Client: The target is a bacterial recombinase zinc beta ribbon domain-containing protein.

Target sequence: MTKTKLIPLEELYEKNTIGVKLVEQTRSYQTALAGEKIEKKISRTKYLKVCCSCGKPYESHKYNSYACGHRCRQNIIYRRKKGLNPLGNIEQLTKEKRIREIKERLGYL

Starting nanobody, numbered sequentially along the chain: EVQLVESGGGVVQPGRSLRLSCAASGFPLHPYFMHWVRQAPGKGLEWIGNIRPTGSIDYNPSLKSLVTISRDDSTNTLYLQMNSLRAEDTAIYYCARAPGYTTSIEDFDYWGKGTLVTVSS

Consultant: Every structure and binding change here is a computer prediction, not a measurement.

Client: The first round is Tyr101Glu. In the binder's CDR3 loop, Tyr101 rests against target Glu14, Lys15 and Glu91, and shares a backbone hydrogen bond with Thr17. Does the mutant bind better?

Consultant: No, it is predicted to bind far worse, with no reliable pose. Glutamate probably sacrifices the ring's packing while bringing negative charge near two target glutamates. The starting design remains the baseline.

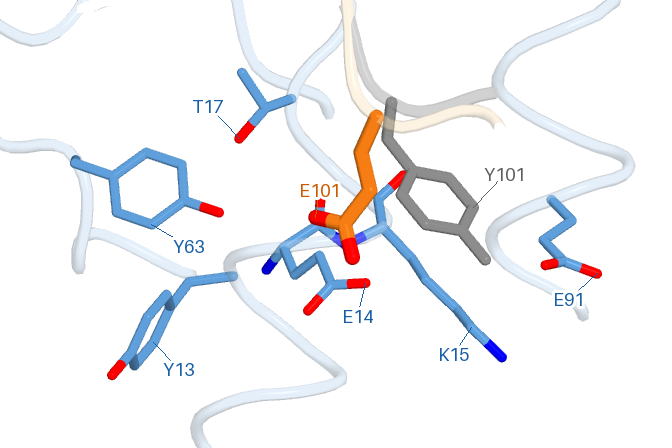
Tyr101Glu overlaid on the baseline pose near target Glu14, Lys15 and Glu91, with the old side chain gray, the new one orange and target residues blue. In every panel, a dashed line is a polar contact in that particular model; some don't hold up in repeat predictions, and the text doesn't count them.

Client: Binder Tyr32, in CDR1, contacts target Val20, while Pro99, in CDR3, only grazes target Ile18, Gly19, Val20, Lys103 and Leu109. What happens to affinity with Tyr32Leu + Pro99Leu?

Consultant: Predicted affinity falls sharply, and the baseline stays. No trustworthy complex emerges, and this pair alone cannot show which mutation is responsible.

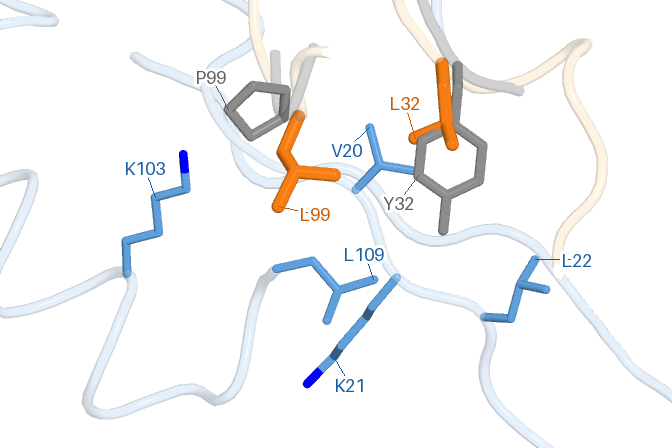
Tyr32Leu + Pro99Leu beside target Val20, Leu22 and Leu109.

Client: Arg52, in the binder's CDR2, packs against target Glu14 and forms a salt bridge with it. How does Arg52His rank against the baseline?

Consultant: The baseline is expected to bind more strongly, and the variant's placement is uncertain. Histidine is shorter and mostly uncharged, so it probably cannot sustain the salt bridge.

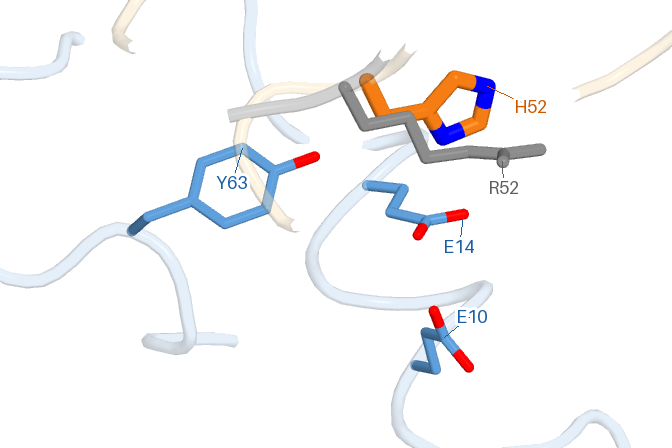
Arg52His with target Glu10, Glu14 and Tyr63.

Client: Binder Pro31, in CDR1, sits against target Thr45. If Pro31Tyr were the only difference, would binding stay the same?

Consultant: No, modelled binding drops steeply, so proline stays. There is no dependable pose, but a bulky tyrosine may crowd the target strand or give up a loop shape that proline supports.

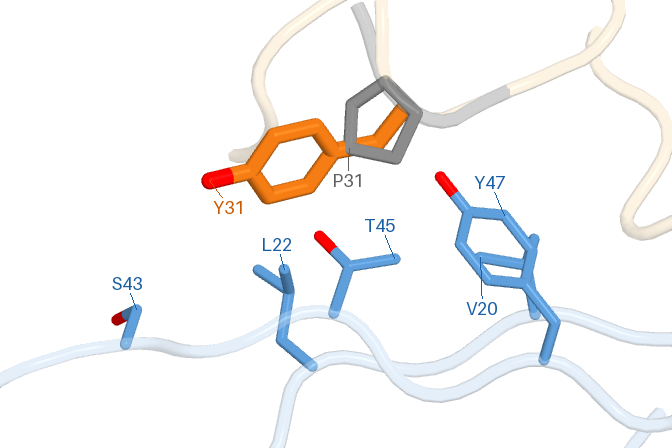
Pro31Tyr near target Val20, Thr45 and Tyr47.

Client: Binder Phe33, also in CDR1, touches target Thr17 and Tyr63. Does Phe33Tyr lose affinity?

Consultant: Yes, the predicted loss is large, with no convincing pose, and the mutation is dropped. Tyrosine adds only a hydroxyl, which suggests little spare room at the ring's tip.

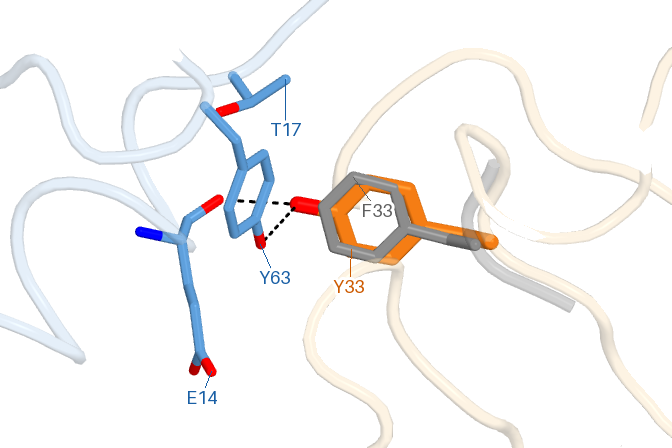
Phe33Tyr beside target Glu14, Thr17 and Tyr63.

Client: Binder Pro99 only skims the target strand around Gly19 and Val20. Is there any binding penalty from Pro99Leu alone?

Consultant: None; predicted binding improves, and this becomes the baseline. Leu99 makes backbone-to-backbone hydrogen bonds with target Gly19 and Val20. Elsewhere, binder Thr54 gains a hydrogen bond to target Glu14, and binder Tyr101 loses its packing against Glu91.

Proline lacks an amide hydrogen and restricts the backbone, so replacing it probably lets CDR3 pair with the strand. The result also points to Tyr32Leu as the harmful half of the earlier pair.

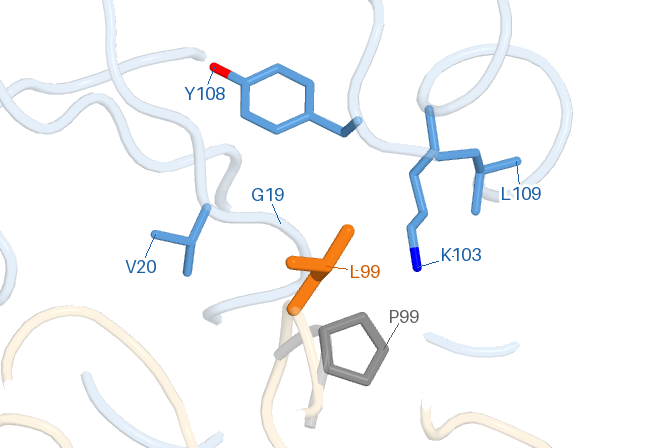
Pro99Leu alongside target Gly19, Val20 and Leu109.

Client: With binder Leu99 now bonded to the backbone of target Gly19 and Val20, does Leu99Glu bind better?

Consultant: No, far worse by prediction, and without a credible pose, so leucine stays. Glutamate offers the same backbone groups, which implicates its side chain: a charge probably sits poorly beside the target's hydrophobic Val20 and Leu109.

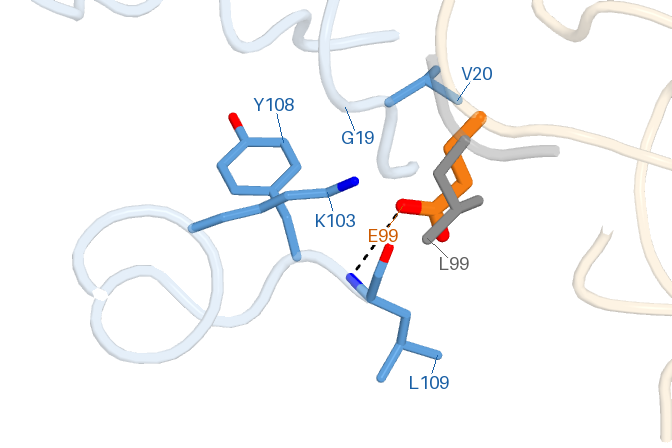
Leu99Glu near target Val20, Lys103 and Leu109.

Client: Binder Phe33 leans on target Thr17 and Tyr63, and binder Arg52 pairs with Glu14. What does Phe33Trp + Arg52Leu do to affinity?

Consultant: Computed affinity plunges, the pose is unresolved, and neither mutation is kept. Tryptophan may be too large and leucine cannot form a salt bridge, but their effects cannot be separated here.

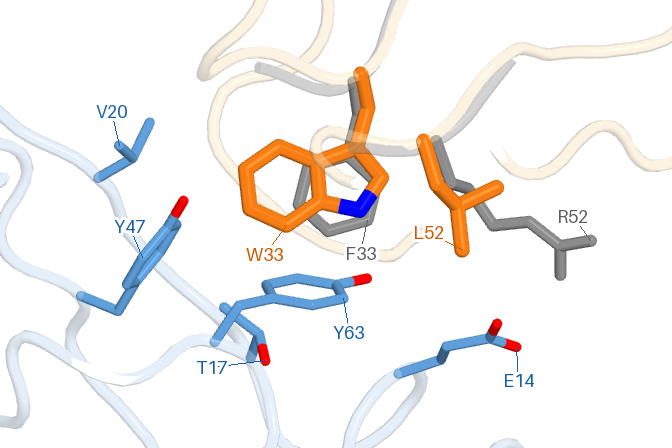
Phe33Trp + Arg52Leu with target Glu14, Thr17 and Tyr63.

Client: Binder Tyr32 lies against target Val20. Which binds more strongly, Tyr32Lys or the baseline?

Consultant: The baseline, by a wide predicted margin. The variant cannot be placed reliably; a flexible, charged lysine is probably a poor substitute for a ring covering valine.

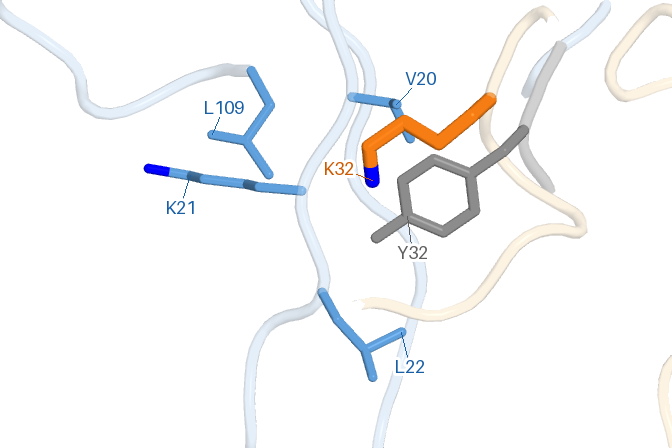
Tyr32Lys near target Val20, Lys21 and Leu22.

Client: In the binder, CDR2's Ser56 hydrogen-bonds to target Glu10, and CDR3's Gly100 brushes target Thr17, Ile18 and Gly19. Would binding be unchanged with Ser56Lys + Gly100Thr?

Consultant: No, it is expected to decrease greatly, with no clear pose, so the baseline holds. Threonine might crowd the target strand, or lysine might disrupt serine's short hydrogen bond. Either could be responsible.

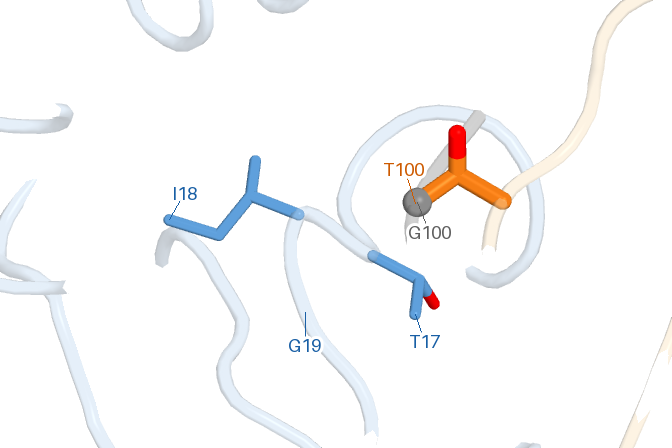
Gly100Thr beside target Thr17, Ile18 and Gly19.

Client: Back at binder Tyr32 and its contact with target Val20, does Tyr32Asp cost affinity?

Consultant: Yes, a great deal in the prediction, and tyrosine stays. No firm pose results, but short, charged aspartate seems ill suited to this hydrophobic contact. Neither charge suits the position.

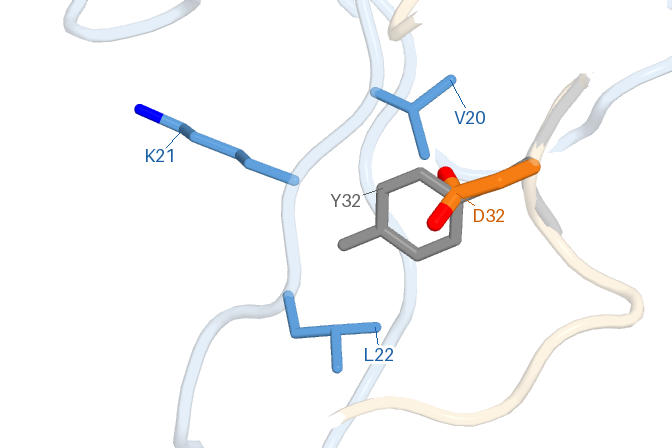
Tyr32Asp overlaid on the baseline pose near target Val20, Lys21 and Leu22.

Client: Binder Tyr101 currently packs against target Glu14 and Lys15 and keeps its backbone bond to Thr17. Any penalty from Tyr101Leu?

Consultant: Yes, a heavy predicted penalty and an uncertain pose, so it is set aside. Hydrophobicity alone seems insufficient; a flat ring may lie better along those long target side chains.

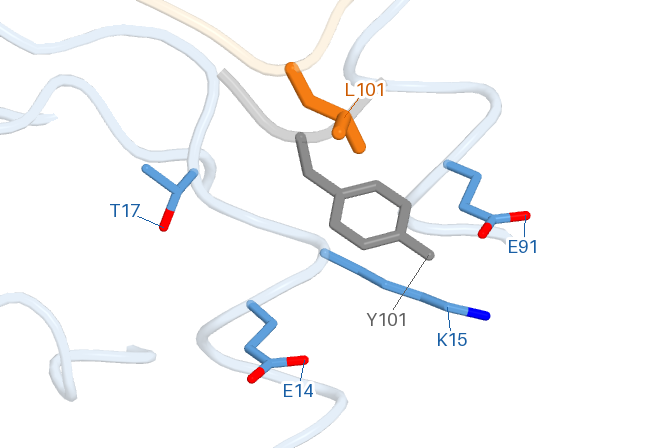
Tyr101Leu with target Glu14, Lys15, Thr17 and Glu91.

Client: Binder Pro53 and Thr54, in CDR2, both touch target Tyr63, and Thr54 hydrogen-bonds to Glu14. Is binding better with Pro53Val + Thr54Val?

Consultant: No, it is predicted to be worse, and the baseline stands. Both valines still reach Tyr63, but the hydrogen bond to Glu14 disappears, as does a backbone hydrogen bond from binder Pro31 to target Tyr47. Losing threonine's hydroxyl or proline's rigidity could contribute.

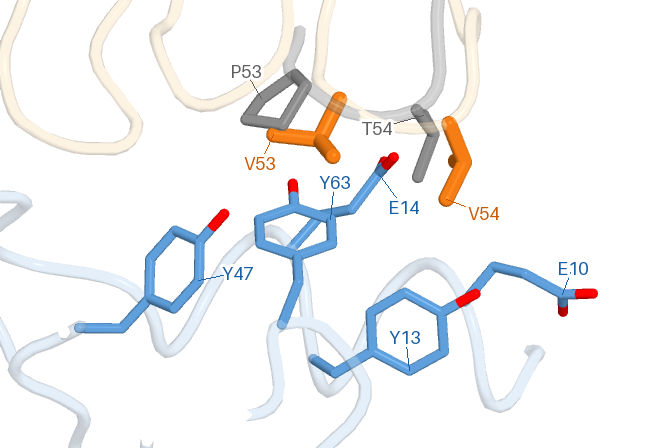
Pro53Val + Thr54Val near target Glu14, Tyr47 and Tyr63.

Client: Binder Arg52 still has its packing and salt bridge with target Glu14. What happens to affinity with Arg52Lys?

Consultant: Predicted affinity rises, making this the baseline. Lys52 keeps both interactions, while binder Tyr101 regains packing against target Glu91 and adds a hydrogen bond to it. However, binder Thr54 loses its bond to Glu14, and binder Asp58 comes close to that like-charged residue. Lysine may preserve the charge pair while letting the binder settle more favorably overall.

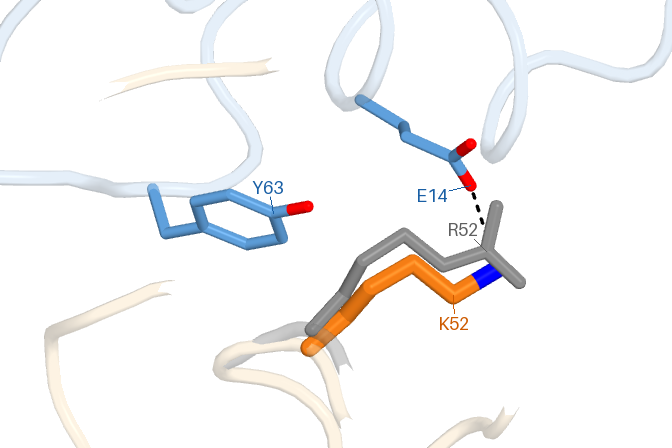
Arg52Lys beside target Glu14 and Tyr63.

Client: Now binder Lys52 holds the salt bridge to target Glu14. Where does Lys52His rank?

Consultant: Far below the baseline in predicted binding, with no reliable pose. Histidine falls short of both arginine and lysine, suggesting that this position needs a positive charge with reach.

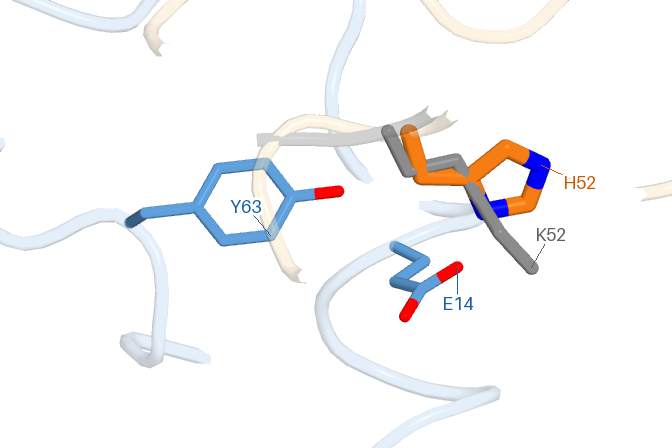
Lys52His with target Glu14 and Tyr63.

Client: Binder Pro53 rests on target Tyr63. With Pro53Ile as the only change, would binding hold steady?

Consultant: No, computed binding weakens greatly, so proline is retained. The pose is doubtful, but branched isoleucine may distort the CDR2 turn or crowd Tyr63.

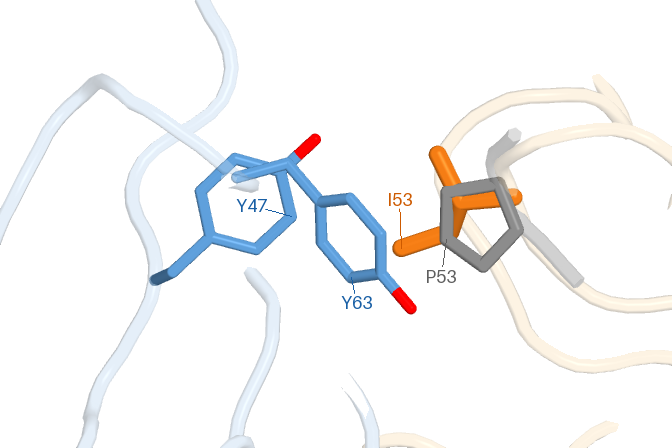
Pro53Ile near target Tyr47 and Tyr63.

Client: Binder Tyr101 now contacts target Glu14, Lys15 and Glu91, hydrogen-bonding to Glu91 and, through the backbone, to Thr17. Does Tyr101Lys lose affinity?

Consultant: Yes, predicted affinity falls a long way, with no settled pose, and tyrosine remains. Even near two glutamates, a positive charge apparently cannot replace the ring and its hydroxyl.

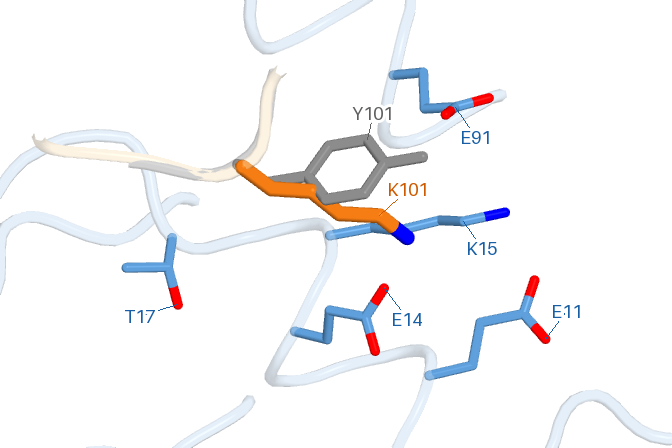
Tyr101Lys among target Glu14, Lys15, Thr17 and Glu91.

Client: Binder Phe33 touches target Thr17 and Tyr63, and binder Thr54 also meets Tyr63. Any penalty from Phe33His + Thr54Leu?

Consultant: None; the pair brings a predicted gain and joins the baseline. His33 packs against Tyr63 and hydrogen-bonds to it, giving up the Thr17 contact, while Leu54 spans target Tyr13 and Tyr63. Binder Ser56 gains a hydrogen bond to target Glu14, and binder Asp58 no longer sits close to that charge.

A compact polar ring and a larger hydrophobic side chain plausibly complement these tyrosines, though neither mutation can be credited alone.

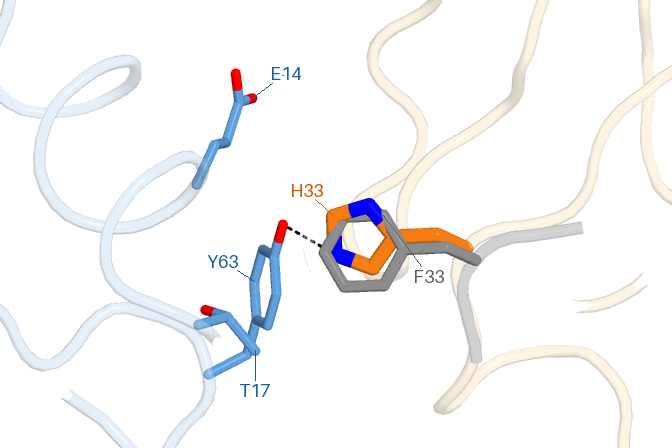
Phe33His beside target Glu14, Thr17 and Tyr63.

Client: Binder Tyr32 still covers target Val20. Does Tyr32Pro bind better?

Consultant: No, the prediction is far worse, without a dependable pose, so the baseline is unchanged. Proline removes the ring contact and, directly after binder Pro31, may bend CDR1 unfavorably.

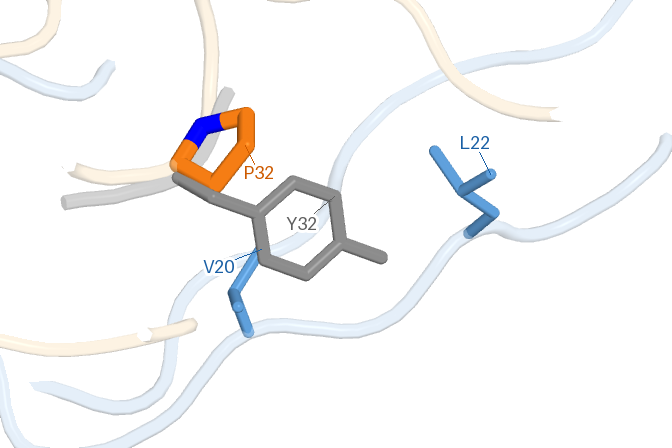
Tyr32Pro near target Val20 and Leu22.

Client: Which design ranks highest overall?

Consultant: The one carrying Phe33His + Arg52Lys + Thr54Leu + Pro99Leu. It is predicted to bind far better than the start, with moderate confidence in its modelled interface.

Its sequence: EVQLVESGGGVVQPGRSLRLSCAASGFPLHPYHMHWVRQAPGKGLEWIGNIKPLGSIDYNPSLKSLVTISRDDSTNTLYLQMNSLRAEDTAIYYCARALGYTTSIEDFDYWGKGTLVTVSS

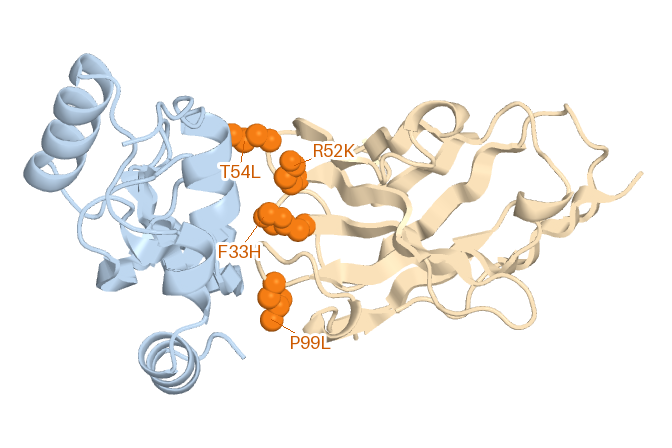
The whole final complex, with the target pale blue, the binder pale orange and side chains that differ from the start as orange spheres.

Client: What does this target want from a binder?

Consultant: In CDR3, the predictions favor leucine at 99, pairing its backbone with target Gly19 and Val20 and, in the final design, packing against Val20 and Leu109. They also favor tyrosine at 101, against target Glu14, Lys15 and Glu91.

In CDR1, they favor keeping Pro31 against target Thr45 and Tyr32 over target Val20. Binder Pro28 also contacts target Leu22, though no round varies it. In CDR2, they prefer a long, positive side chain at 52 for target Glu14, with lysine ahead of arginine, while binder Ser56 supplies hydrogen bonds to Glu10 and Glu14. Around target Tyr63, they favor binder Pro53 with His33 and Leu54, those two supported only as a pair.

The predictions argue against replacing the binder's tyrosines at 32 and 101, adding bulk at 31, 33 or 53, removing the charge at 52, or placing proline or glutamate at 99.